# Tuning a helical minibinder for a bacterial SnoaL-like protein

Our target is a bacterial SnoaL-like domain-containing protein: MPPNTVDSTAQPPRDVTSRNLDVVTAGFDAWRAGTGSPYDLLAENATWEIVGNSAASRVYTGKEDFLANVIRPFNARMSQRLIPTIRAMYADGDTVIAFFDAEGVARDGVAYRNTYAWFLTLDGGEIVRASAFFDSLAFNDLWQRVPA

Our starting binder is 90 residues long: NEREELIEKLKRLITGYRFVNLFISFKQDYLFELFEKLLEELESEGSDEEEIEKIIKKIEEAIKALEKRQKKLDELAEQIEETIEELEKI

Computed backbone of the complex, before any changes:
Amino acid sequence: MPPNTVDSTAQPPRDVTSRNLDVVTAGFDAWRAGTGSPYDLLAENATWEIVGNSAASRVYTGKEDFLANVIRPFNARMSQRLIPTIRAMYADGDTVIAFFDAEGVARDGVAYRNTYAWFLTLDGGEIVRASAFFDSLAFNDLWQRVPA
Amino acid sequence: NEREELIEKLKRLITGYRFVNLFISFKQDYLFELFEKLLEELESEGSDEEEIEKIIKKIEEAIKALEKRQKKLDELAEQIEETIEELEKI
């Protein structure tokens, strides 16, 4: 190789895209295993937007606002926890997009199935902003049929 | 059987351990990047006090995040060790 040129075949140091992809993917793996989740990556002041017209659709300001008003009440409705199955993961710089299906069973025995697209913005390994798309009809059916 | 259940539990714990460890590694690298930025700003002519305060706040947040995750990692390590001890008894 020429001694004074950048070797285009050399392995560069891991960039932020690769690091963000890895940590979010590991979070989904832990979610499936029941020993963690991508929600563990939320910064304390993170914003989480649930897009669309579901009963829970709005912008949540802060990790605790989101967990207390969405995730814990959702989980309280379930007899078998929600388990994700990744369709695709995409990353570019500080953005990670997770496209996945998820399935669980509500306390009344009815299966819950949905498909999600999460647009995650990371800073320093934490999620500082998220926009989530999912089927509002499936969400509302569970949310309104089964009390917390 | 009991052995198979413990092996599956161990696999799940290791998955969680890997996730927390990866986050810790990421945050350590990020923290040193912040140290470098802070020193650069402090050594610059006409340093920006608002920028310095922003960097310091991020450092404090990163240290807090590391402390929290180290506690979680220790909890997972303890559970892994207990599971291995149970496997050794059967």

The site spans a target helix from R19 to A33, the stretch from T35 to L41, and a turn at G124 and G125 leading to E126. The binder lays its first helix across this surface, with its second helix alongside. All structures and outcomes here are computed, so any claim about binding is a prediction drawn from a modelled interface.

Swaps always refer to binder residues. We compare each variant with the template, the best design up to that point.

## R12K, F19H and F26H

All three sit on the first helix. R12 touches target A33 and hydrogen-bonds through its backbone to T35. F19 lies against target A26, G27, A30, S37, D40 and L41, while F26 covers target R19, N20, V23, G124 and G125.

Predicted affinity decreases sharply. K12 keeps the backbone bond but leaves A33. H19 hydrogen-bonds to target S37 and D40, and H26 to N20. These bonds probably cannot repay the loss of greasy ring surface.

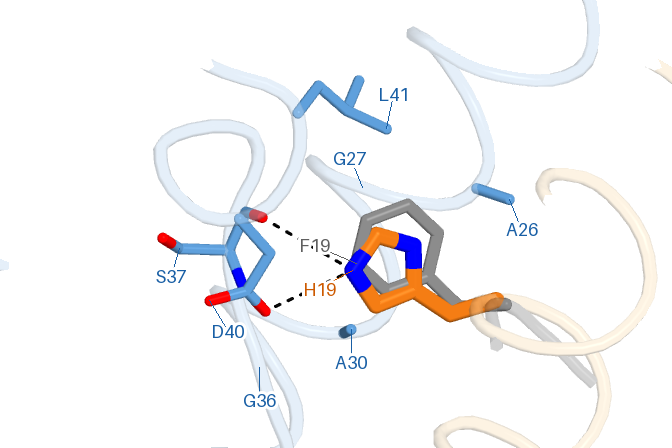
F19H beside target A26, A30, S37, D40 and L41, with the old side chain gray, the new one orange and target residues blue. The close-ups each come from a single predicted structure, whose polar contacts are dashed; the description keeps to bonds found in a majority of the models.

## F19Y and A65K

Now F19, nestled between target A30 and L41, gains a hydroxyl. A65, on the second helix, only grazes target E126.

The modelled interaction gets weaker. Yet Y19 keeps its neighbours and bonds to the target S37 backbone, and K65 forms a salt bridge with E126. The contacts don't explain the decline, though burying a hydroxyl may be costly.

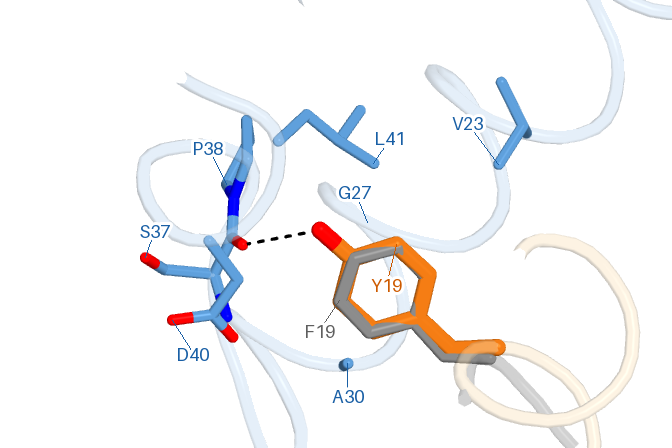
F19Y among target G27, A30, S37, D40 and L41.

## L22V, F23V and D29I

L22 brushes target D22, V23 and A26. F23 rests on target L41, G125 and E126, and binder D29 pairs with target R19.

Here predicted affinity decreases steeply, and the model cannot place the binder reliably. Losing both a ring and a salt bridge is a plausible cause.

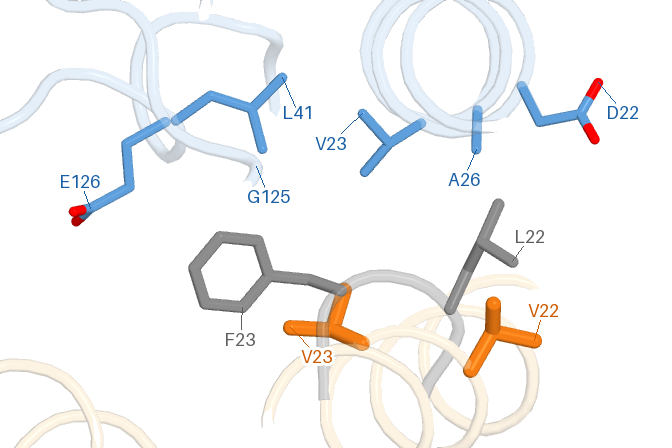
F23V and L22V, overlaid on the template's pose, near target V23, A26, L41 and G125.

## G16N and F19L

G16 hydrogen-bonds through its backbone to target T35, one turn from where F19 meets target A30.

The modelled interaction becomes far weaker, with no trustworthy pose. Asparagine may crowd a close approach, or leucine may fill the ring's space poorly.

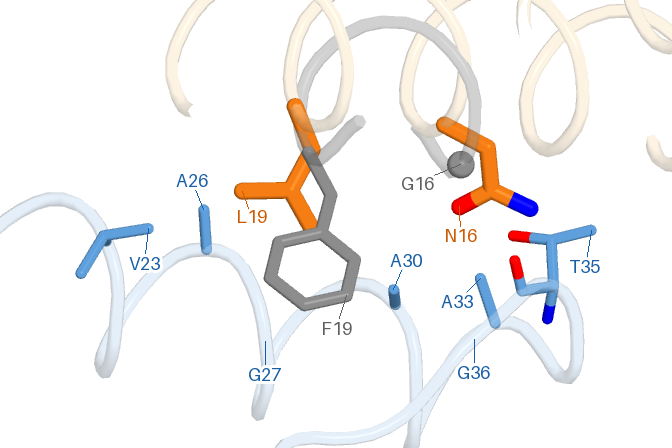
F19L and G16N, superimposed on the template's pose, with target A26, A30 and T35.

## R12Y, F23I and K27R

R12 meets target A33 and T35, and F23 spans target L41, G125 and E126. K27 forms a salt bridge with target E126 and bonds to the G124 backbone.

We see a large decrease in predicted affinity. The binder shifts, although Y12 retains the old contacts. I23 reaches only L41, and R27 keeps the salt bridge but loses G124. A looser grip on the target's turn is the likely problem.

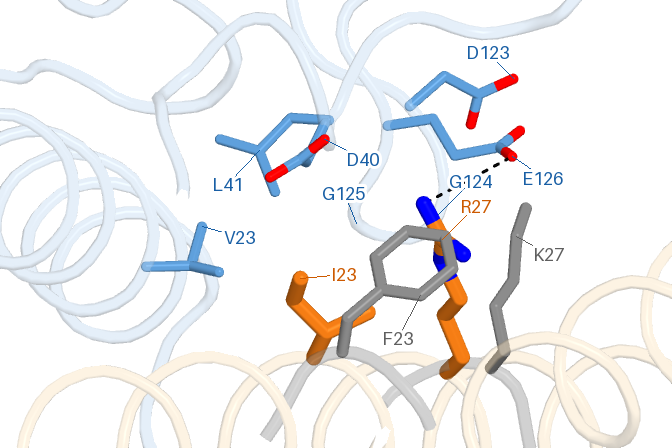
K27R and F23I facing target L41, G124, G125 and E126.

## R12V, F23Y and E33Q

Alongside R12, at target A33, and F23, at target L41, this variant changes E33, a salt-bridge partner of target R19.

The modelled interaction gets much weaker, and no dependable pose emerges. An awkward hydroxyl, a lost charge or valine's poor fit to helices could each contribute.

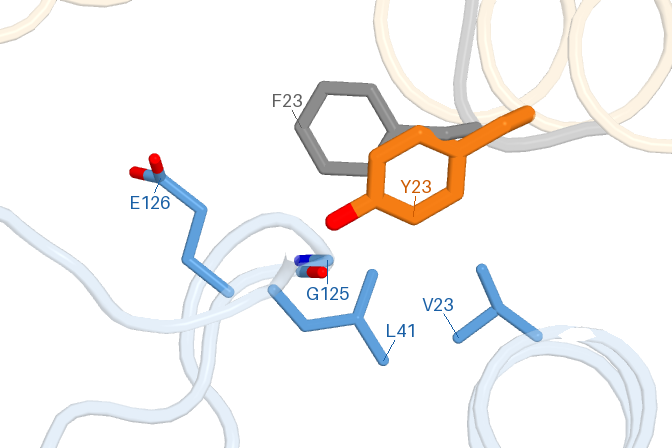
F23Y, placed on the template's pose, beside target V23, L41, G125 and E126.

## K27P and D29P

Both swaps replace first-helix residues that make salt bridges, K27 with target E126 and D29 with target R19.

Predicted affinity decreases. P27 only skims G124, and P29 has no lasting contact. Binder R69 picks up E126 but releases D40, while F26 and Y30 also lose contacts. Proline probably distorts the helix, besides removing the charges.

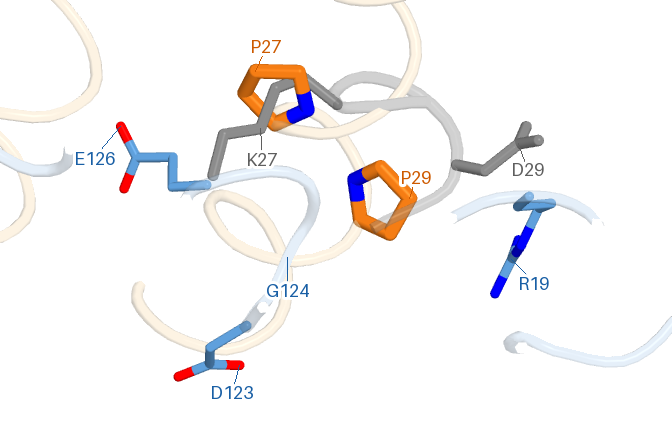
K27P and D29P opposite target R19, G124 and E126.

## L13Y, F26D and R69Y

L13 lightly touches target T35, and F26 stretches from target R19 to G125. R69, on the second helix, bonds to the target D40 backbone.

The result is a far weaker modelled interaction. Y13 settles against T35 and Y69 preserves its bond, but D26 hardly reaches the patch the ring covered. That lost packing is the main suspect.

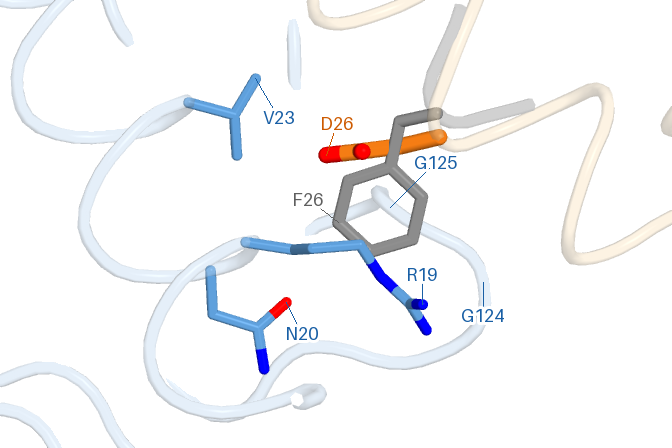
F26D with target R19, N20, V23, G124 and G125.

## S25D and Y30Q

S25 has no consistent contact with the target, while Y30 leans on target G124.

Predicted affinity increases, and both swaps enter the template. D25 hydrogen-bonds through its backbone to target R19, Q30 still touches G124, and binder T15 now reaches target A30. Extra negative charge near the arginine may help, but we cannot separate the two swaps.

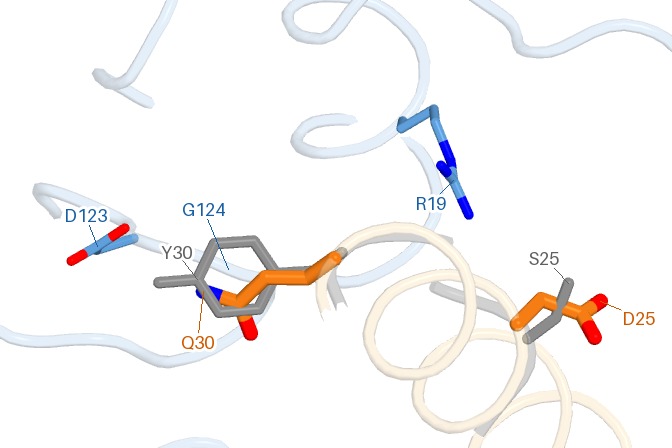
Y30Q and S25D near target R19, D123 and G124.

## T15K, F19I and L22W

T15 rests on target D29, A30 and A33. F19 also sits against target A30, and L22 grazes target D22, V23 and A26.

The modelled interaction weakens greatly, leaving the binder's position uncertain. Lysine and tryptophan may be too bulky against the target helix, and isoleucine lacks the flat ring.

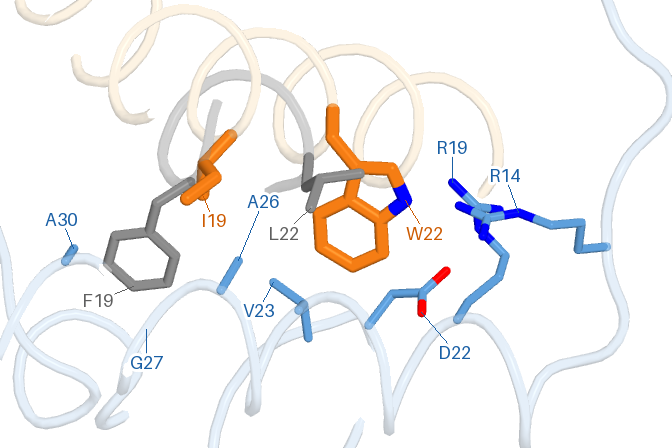
F19I and L22W, laid over the template's pose, by target D22, V23, A26 and A30.

## R18P, D25E and F26L

R18 makes no stable target contact. D25 bonds to target R19, and F26 covers the patch around target N20 and V23.

There is a steep decrease in predicted affinity. E25 trades R19 for a salt bridge with target R14, L26 loses N20 and G124, and binder T15 leaves A30. P18 stays clear of the target but may kink the helix, compounding the reduced packing.

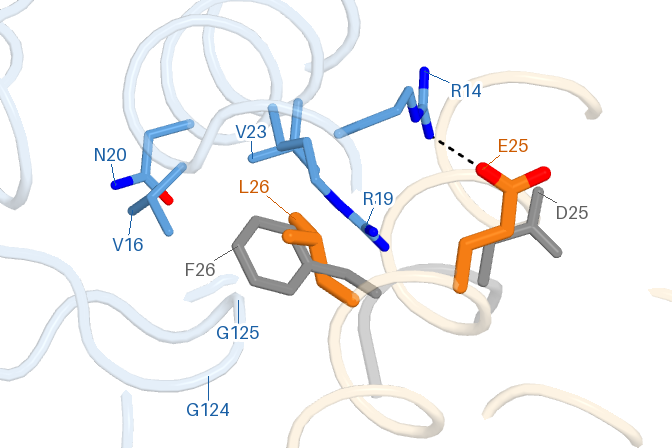
F26L and D25E around target R14, R19, N20 and V23.

## D25I and D29Q

Both binder aspartates engage target R19, D25 by a backbone hydrogen bond and D29 by a salt bridge.

The modelled interaction is much weaker, and the pose is unreliable. Removing both charges probably leaves the arginine poorly matched.

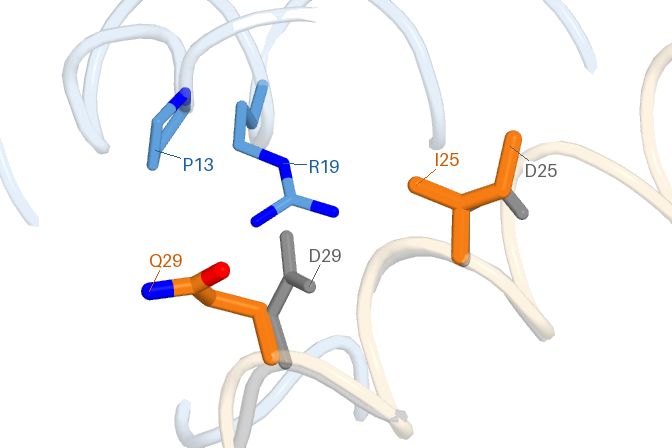
D29Q and D25I, mapped onto the template's pose, near target P13 and R19.

## R12Q and D25N

R12 contacts target A33 and T35, while D25 bonds to target R19.

Predicted affinity is essentially unchanged, so the template stays. Q12 keeps both contacts, and N25 only brushes R19. Unless the effects cancel, neither original charge is essential.

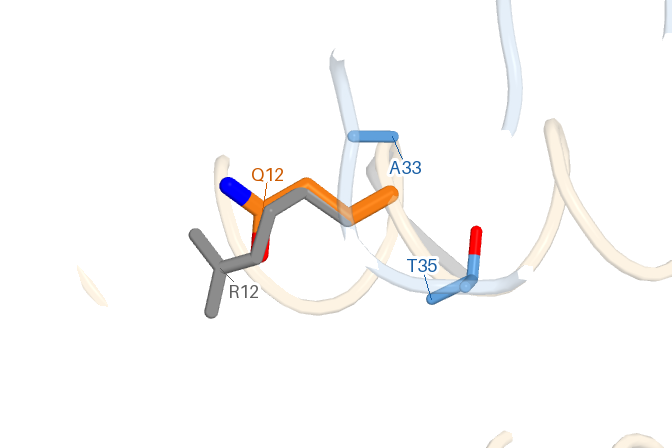
R12Q next to target A33 and T35.

## T15S, G16A and F19Y

T15 lies on target D29, A30 and A33, G16 bonds to target T35, and F19 reaches toward target L41.

This time the modelled interaction gets far weaker. S15 and A16 scarcely touch the target. Y19 bonds to target S37 but leaves D40, while binder R12 loses its T35 bond and F23 loses L41. These small swaps seem to unseat a closely fitted stretch.

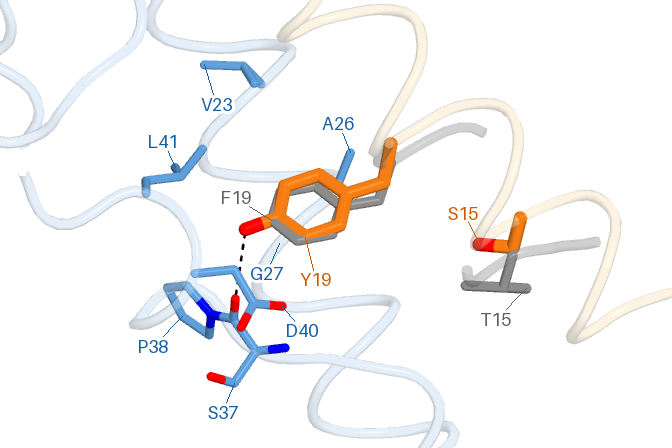
F19Y and T15S with target A26, G27, S37, D40 and L41.

## R12N, F26Y and L76F

R12 sits at target A33 and T35, and F26 at target R19, N20, V23 and the glycine turn. L76, on the second helix, has no regular target contact.

The modelled interaction gets stronger, and all three swaps join the template. N12 preserves the old contacts. Y26 keeps the ring's full footprint and adds a hydrogen bond to target N20, while F76 reaches T35. Either addition could explain the gain. H26 also bonded to N20 but covered less, suggesting that the bond alone is not enough.

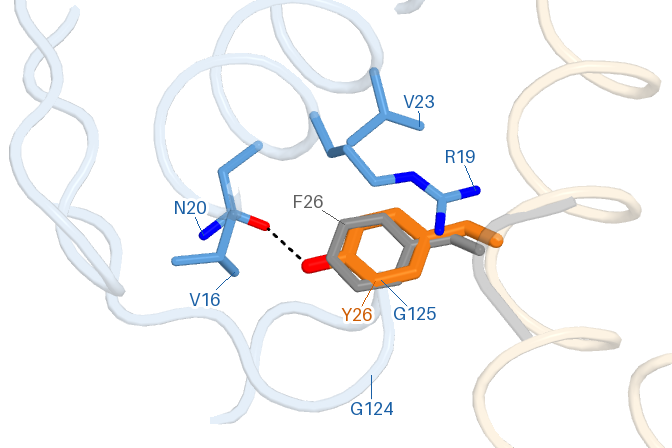
F26Y against target R19, N20, V23, G124 and G125.

## K27Y, R69M and F76L

K27 holds target G124 and E126, R69 bonds to the target D40 backbone, and F76 touches target T35.

Predicted affinity decreases. Y27 still meets E126 but without the salt bridge or the G124 bond, and M69 and L76 fall out of contact. Any of these losses could be responsible.

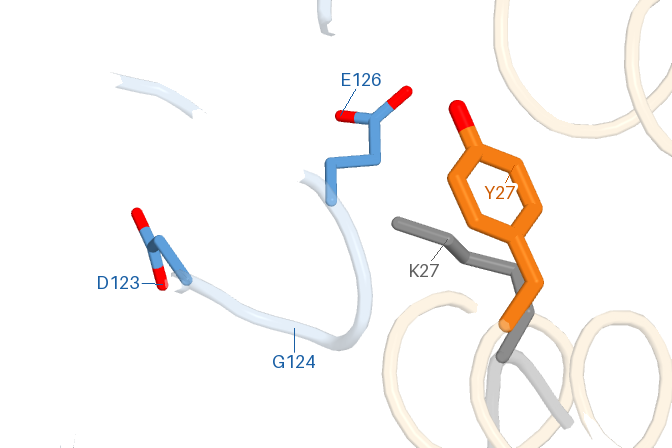
K27Y beside target D123, G124 and E126.

## What this target asks of a binder

The best design overall carries R12N, S25D, F26Y, Y30Q and L76F: NEREELIEKLKNLITGYRFVNLFIDYKQDQLFELFEKLLEELESEGSDEEEIEKIIKKIEEAIKALEKRQKKLDEFAEQIEETIEELEKI

Its predicted affinity is higher than that of the starting binder, and its interface is modelled with confidence.

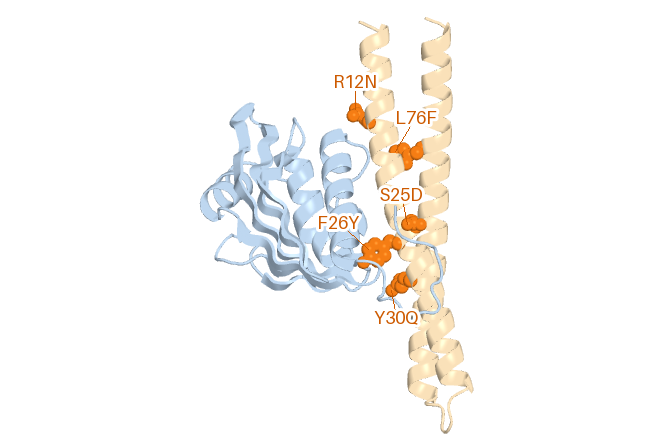
The whole final complex, with the target pale blue, the binder pale orange and side chains that differ from the start as orange spheres.

Because swaps always came in groups, the lessons for individual positions are inferences. The predictions favor an aromatic core on the binder's first helix: F19 against target A26, G27, A30 and L41, F23 between target L41 and the turn, and phenylalanine or tyrosine at 26 over target N20 and V23. Beside that core, they favor T15 and G16 for a close fit to target A33 and T35.

Around the edges, they favor complementary charges, with binder D29 and perhaps D25 facing target R19, and K27 facing target E126. On the second helix, R69 and F76 offer support at target D40 and T35. Binder positions 12 and 30 appear more forgiving and accept neutral polar side chains.

The predictions disfavor shrinking the core rings, adding hydroxyls at 19 or 23, stripping the acids around target R19, and putting proline in the first helix. Above all, they favor keeping the existing packing intact when adding a hydrogen bond.